# Side-chain swaps in a minibinder against a NUDIX protein

The surface this 91-residue minibinder covers, on a NUDIX domain-containing protein from Bacilli, is rich in charge. It combines arginine-bearing strands, a largely acidic stretch of helix, and a long loop that mixes acidic and hydrophobic side chains.

Target sequence: MIWKKWRCPFIRNRSAVVIVQNGRVALMKRVRNNEVYYVFPGGGIEPSETPEEAAKREAFEELGVLVKVGQCMSEIEYEGIQYFFEADITGGIFGAGQGEELTDVNDTRGTYLPVWIDMTALTTIDVRPREVTVKITSNSASKKNPNQLR

Starting binder: SRELSPNESIRLPLGLPITARQIRRYVAEFAESGGAKELAEDPDALTRYVFREKLDSKGDTPDEAERAAREYVAGLSPEKRARLRRFLLAQ

In silico complex, binder last:
């Protein structure tokens, strides 16, 4: 274990995207151990990236989509800053693979898969962080994605 | 493929996407922090580090990421652990 890097109380910054389309939100479903929960697509900001660049990269890596990154709708401090950006899909194929599996190693003990979740279902599943989830459900009460109605 | 181009992704267990550039960065970080000594005591130390960093970067807390990485690697067969070690070091 690399103690010094891990034990320092350093900010670990992350970016995520909030993509709402046709009354649904794009999430990552994580099944691990005996838990099922959902997180916004995203991850750690790499050296030399802006938070927006990391959000765009993560959307492509995790969802297989190209996005236009919009406003940062939330910043959450949890051992670093997690930025949440509104984003609109401009290309790609939702759910496209992140590359081939590493054969003879991967197993079924855990999964991390992109899904579309109906906004009305967000109160019945474990979506993290709750603060962002509450915010998008409040906004949807006044608007559904008018640009995404097809 | 065994040797990835820098931006080519592969999917690790737990559905975690990673590029060769990311692997090389994590390996370098591990080595700079005394990883060779840690590997002498635990041949899977690098693997746990890479998984922890990917899990942490995906929204887990540091403690949750470390626990999940440890538990996952401990559950792998010796053969799968060895194959994963070789893959990470080959990049």
């Amino acid at each position: 274990m690399i103690w010094k890097k891990w034990r320092c109380p350093f900010i670990r910054n992350r970016s995520a995207v909030v993509i709402v389309q046709n009354g649904r939100v794009a999430l990552m479903k994580r099944v691990r151990n005996n838990e099922v929960y959902y997180v916004f697509p995203g991850g750690g900001i790499e050296p030399s990236e802006t938070p927006e660049e990391a959000a765009k990269r993560e959307a492509f890596e995790e969802l297989g989509v190209l996005v236009k990154v919009g406003q940062c709708m939330s910043e959450i401090e949890y051992e670093g800053i997690q930025y949440f950006f509104e984003a609109d899909i401009t290309g790609g194929i939702f759910g496209a693979g992140q590359g081939e599996e590493l054969t003879d190693v991967n197993d079924t003990r855990g999964t991390y898969l992109p899904v579309w979740i109906d906004m009305t279902a967000l109160t019945t599943i474990d979506v993290r962080p709750r603060e962002v989830t509450v915010k998008i459900t409040s906004n949807s009460a006044s608007k559904k994605n008018p640009n995404q109605l097809r | 493929s065994r040797e990835l181009s820098p931006n080519e992704s592969i999917r690790l267990p737990l559905g975690l996407p990673i590029t060769a550039r990311q692997i090389r960065r994590y390996v370098a970080e591990f080595a700079e922090s005394g990883g060779a000594k840690e590997l002498a005591e635990d041949p899977d130390a690098l693997t746990r580090y890479v998984f922890r960093e990917k899990l942490d970067s995906k929204g887990d807390t540091p403690d949750e990421a470390e626990r999940a990485a440890r538990e996952y690697v401990a559950g792998l067969s010796p053969e799968k652990r060895a194959r994963l070690r070789r893959f990470l070091l080959a990049q």

None of these binders has been made or assayed; all structures and binding effects are computed. Each trial makes one swap in the parent sequence, meaning the best design up to that point.

## Trial 1: Ser33→Asp

Ser33→Asp leaves predicted affinity about the same. Neither side chain, on the binder's first helix, holds a steady contact with the target, so the new charge seems to have no partner. The parent sequence keeps serine.

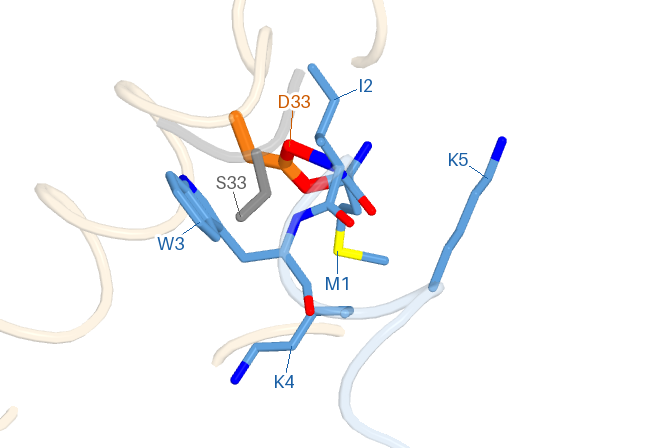
Ser33→Asp, with the old side chain in gray, the new in orange, and target residues including Trp3, Lys4 and Lys5 in blue. Here and below, any dashes link polar atoms that lie close in one sampled model; only those that persist from model to model count as bonds in the text.

## Trial 2: Glu8→Met

With Glu8→Met, computed binding goes down. The glutamate sits in a binder loop without a lasting target contact, and the methionine variant cannot be placed reliably, so the contacts offer no explanation. The swap is dropped.

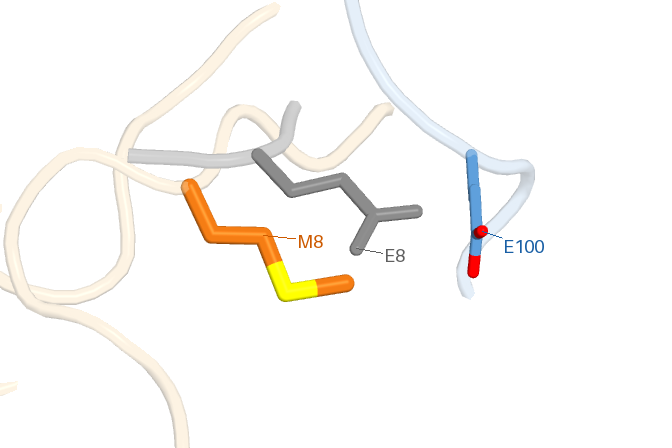
Glu8→Met beside target Glu100.

## Trial 3: Leu14→Lys

Leu14→Lys is predicted to weaken binding and is set aside. The loop leucine only grazes target Gly110, Thr111 and Tyr112, and the variant's placement is uncertain. Repulsion from the target's arginines is one possible cause.

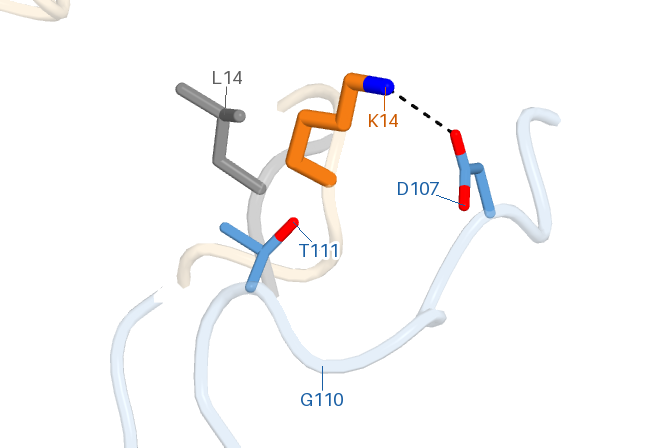
Leu14→Lys with target Asp107, Gly110 and Thr111.

## Trial 4: Asp56→Ile

Predicted affinity increases with Asp56→Ile. On the binder's third helix, aspartate makes a salt bridge and a backbone hydrogen bond with target Arg14. Isoleucine instead rests against target Arg12, whose hydrocarbon stem can suit a nonpolar neighbor.

The binder also shifts: its Leu14 gains a backbone hydrogen bond with target Thr111, while its Arg11 loses links to target Glu101 and Asn106. The benefit may therefore come partly from repositioning. Ile56 enters the parent sequence.

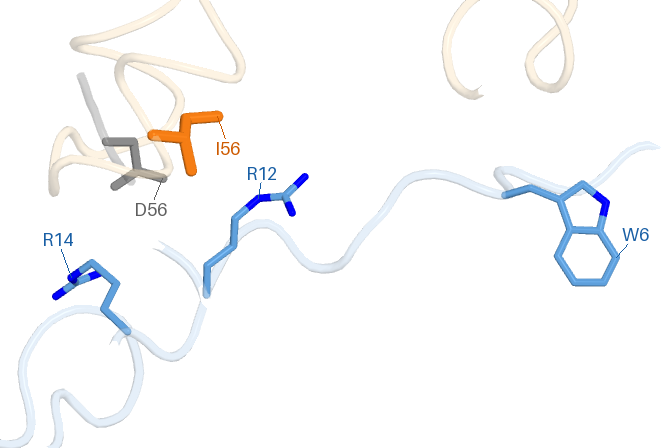
Asp56→Ile with target Trp6, Arg12 and Arg14.

## Trial 5: Arg11→Asp

Arg11→Asp lowers computed binding. Arginine, on the binder's first strand, hydrogen-bonds to target Gln98 and pairs backbones with Glu100, whereas aspartate merely brushes target Leu102 and Asp104. The binder moves, losing its hydrogen bond to target Thr111 and the contact between its Ile56 and target Arg12. A negative charge probably sits poorly beside the target's acidic loop, and arginine stays.

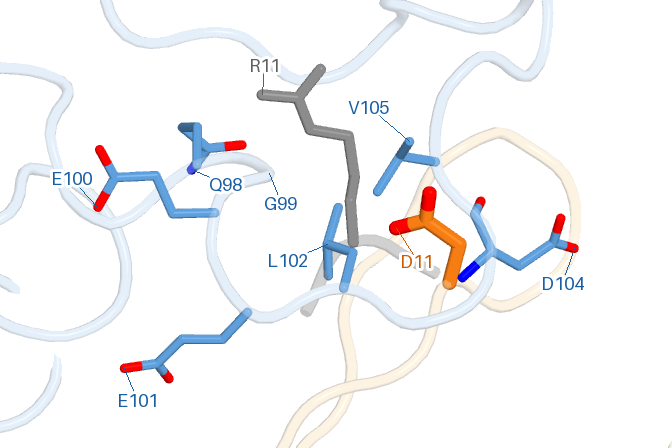
Arg11→Asp along the target loop, including Gln98, Glu100, Glu101 and Asp104.

## Trial 6: Leu14→Asp

Leu14→Asp is predicted to strengthen binding. Aspartate preserves leucine's backbone hydrogen bond with target Thr111 and adds salt bridges to target Arg30 and Arg32. Charge complementarity is the likely reason, and it would also explain the poorer showing of lysine here.

As the binder resettles, its Glu29 pairs with target Arg12, and its Lys58 trades a salt bridge with target Glu58 for a hydrogen bond to Tyr112. Asp14 is carried forward.

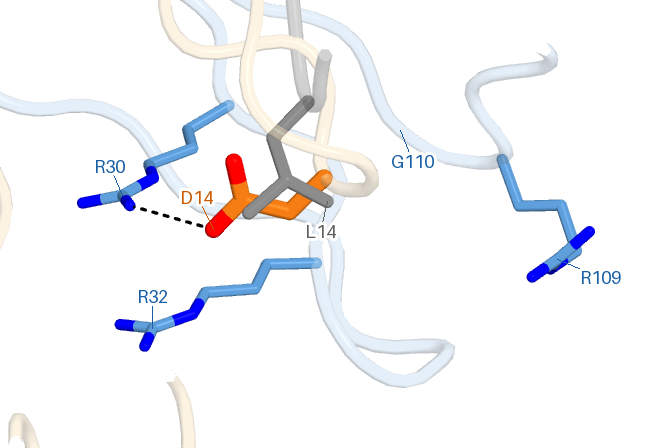
Leu14→Asp with target Arg30, Arg32, Arg109 and Gly110.

## Trial 7: Arg11→Glu

Predicted affinity decreases with Arg11→Glu. Hydrogen bonds to target Gln98 and Asn106 give way to a contact with target Glu101 that brings like charges together. The longer acid thus also appears ill-suited to this loop, and it is not kept.

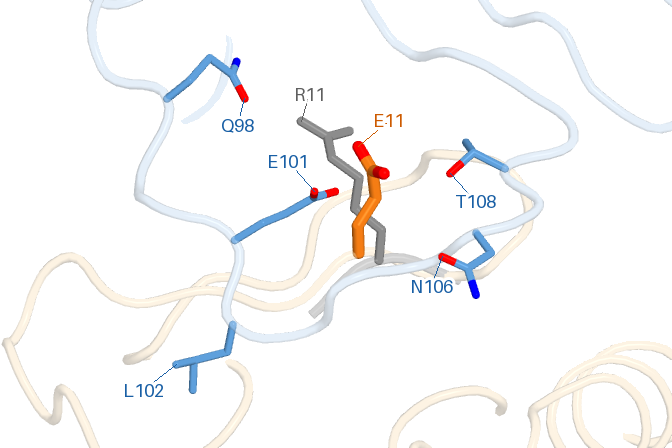
Arg11→Glu with target Gln98, Glu101 and Asn106.

## Trial 8: Glu53→Gln

After Glu53→Gln, computed binding holds roughly steady. This third-helix position loses its salt bridge to target Arg12, but glutamine still lies against that arginine and hydrogen-bonds to the backbone of target Pro9. The new contacts may offset the lost one. The parent sequence retains glutamate.

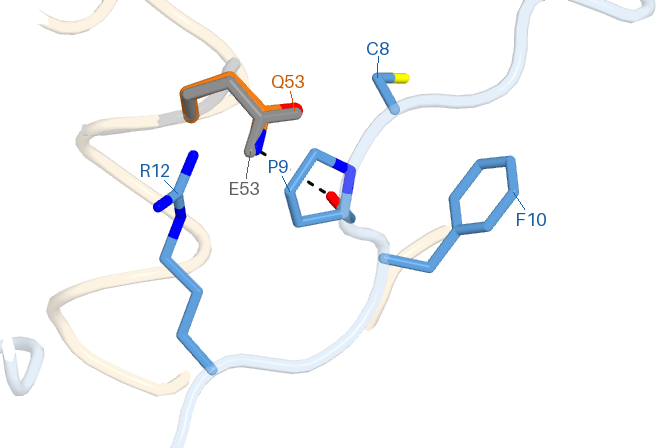
Glu53→Gln with target Pro9, Phe10 and Arg12.

## Trial 9: Leu16→Arg

Leu16→Arg sharply decreases predicted affinity and is discarded. Leucine, on the binder's second strand, nestles against target Arg30 and Tyr112. No dependable arrangement emerges for the variant, but arginine plausibly spoils that fit while bringing positive charge to a basic patch.

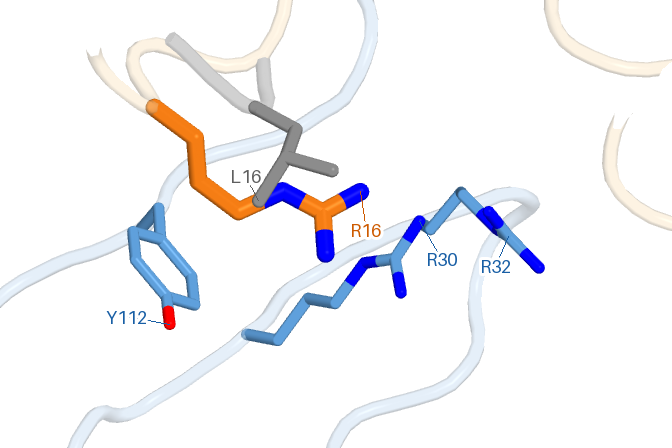
Leu16→Arg with target Arg30, Arg32 and Tyr112.

## Trial 10: Arg11→Leu

Arg11→Leu makes little difference to computed binding. Leucine gives up the hydrogen bonds to target Gln98 and Asn106 and leans on target Glu101. Since both acids fare worse, avoiding negative charge here seems to matter more than supplying positive charge. Arginine remains.

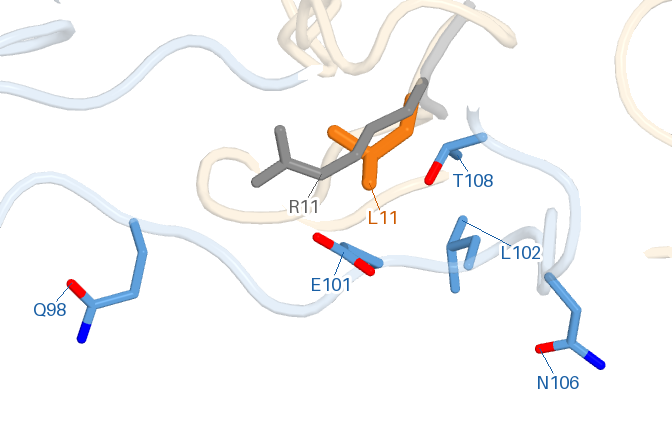
Arg11→Leu with target Gln98, Glu101 and Asn106.

## Trial 11: Glu8→Met

When Glu8→Met is made in the present parent sequence, computed binding goes up. Glutamate has no steady partner, while the flexible, uncharged methionine lies along target Glu100, Glu101 and Leu102. Binder Ser9 also gains a hydrogen bond to the backbone of target Glu100.

The same swap is unfavorable in trial 2, without Ile56 and Asp14. The shifts accompanying those residues may bring position 8 within reach of the target loop, though neither can be singled out. Met8 is adopted.

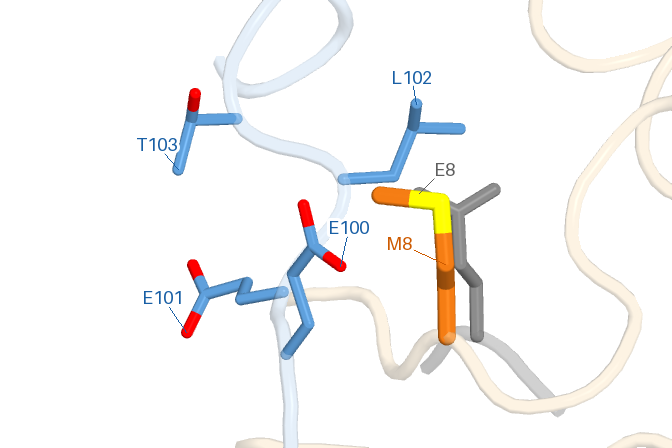
Glu8→Met with target Glu100, Glu101 and Leu102.

## Trial 12: Met8→Tyr

Met8→Tyr is predicted to weaken binding. Tyrosine leaves methionine's site for target Gly97 and Gln98, suggesting that a rigid ring cannot follow the same surface. New contacts elsewhere with target Trp6 do not make up the difference, so methionine stays.

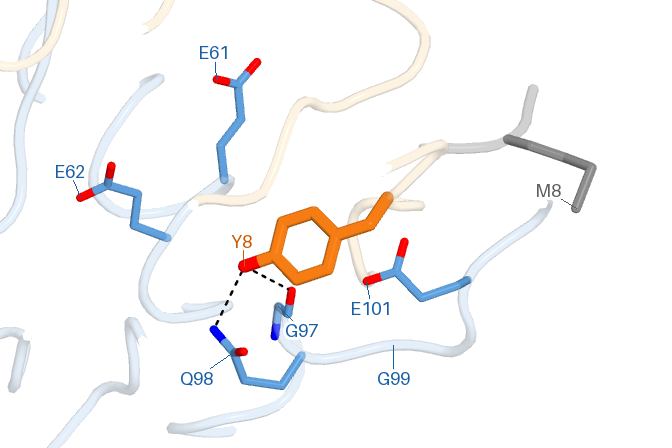
Met8→Tyr, with the old binder laid onto the new pose, near target Gly97, Gln98 and Glu101.

## Trial 13: Gly15→Tyr

Computed binding goes down steeply with Gly15→Tyr. Glycine, on the binder's second strand, skims target Thr108 and Gly110 through Tyr112. Tyrosine presses against target Glu101, Gly110 and Thr111, but the binder shifts: its Met8 loses target Leu102, and its Ser9 loses hydrogen bonds to target Glu100 and Leu102. Glycine, which is retained, probably allows a close approach that a bulky ring prevents.

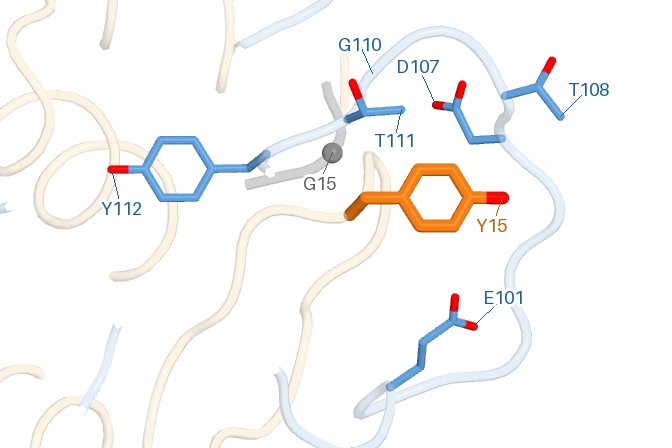
Gly15→Tyr with target Glu101, Gly110, Thr111 and Tyr112.

## Trial 14: Asp14→Leu

Asp14→Leu brings a large decrease in predicted affinity. The salt bridges to target Arg30 and Arg32 vanish, along with the backbone bond to Thr111, leaving only glancing contact. The binder moves, and its Met8 slips off target Glu100 and Leu102. Aspartate thus appears to hold neighboring parts of the interface in place too, and it stays.

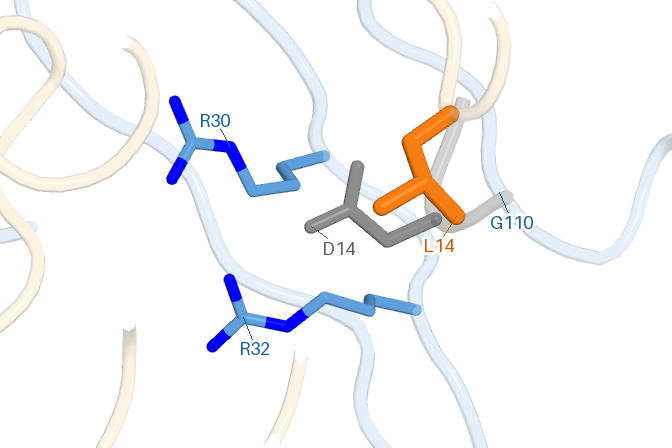
Asp14→Leu with target Arg30, Arg32 and Gly110.

## Trial 15: Glu38→Asp

Predicted affinity is essentially unchanged by Glu38→Asp. On the binder's second helix, glutamate has no persistent target contact, whereas aspartate touches and hydrogen-bonds to target Trp6 and forms a salt bridge with Arg7. Why these additions bring no gain is unclear. The swap is not carried forward.

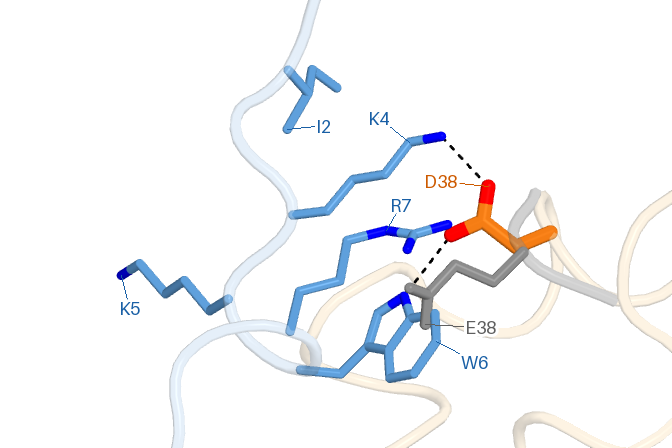
Glu38→Asp with target Lys5, Trp6 and Arg7.

## The resulting design: Glu8→Met, Leu14→Asp and Asp56→Ile

The best design of the series carries these three swaps. Its predicted binding is far better than that of the starting binder, and its interface is modelled with confidence.

Final sequence: SRELSPNMSIRLPDGLPITARQIRRYVAEFAESGGAKELAEDPDALTRYVFREKLISKGDTPDEAERAAREYVAGLSPEKRARLRRFLLAQ

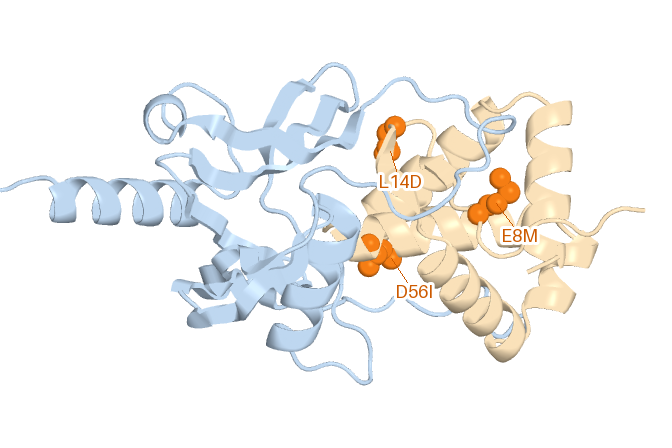
The whole final complex, with the target pale blue, the binder pale orange, and binder side chains Met8, Asp14 and Ile56 as orange spheres.

## What this target wants from a binder

The predictions favor a binder whose residues 8 to 17 follow the target's long loop and adjoining strand, secured by backbone hydrogen bonds. Position 14 calls for an acid facing target Arg30 and Arg32, position 15 for tiny glycine, and position 16 for a hydrophobic side chain against target Tyr112. Methionine suits position 8, though its benefit appears only in the design carrying Asp14 and Ile56.

On the binder's third helix, isoleucine is preferred to aspartate at 56, perhaps for its effect on placement, since it has no steady contact in the final model. That model also pairs binder Lys58 with target Glu62 and sets binder Leu84 and Phe87 against target Val105 and Leu102, although no trial probes these positions.

The swaps tried at binder positions 33, 38 and 53 matter little. The predictions disfavor acids at 11, lysine or leucine at 14, arginine at 16, and a tyrosine ring at 8 or 15.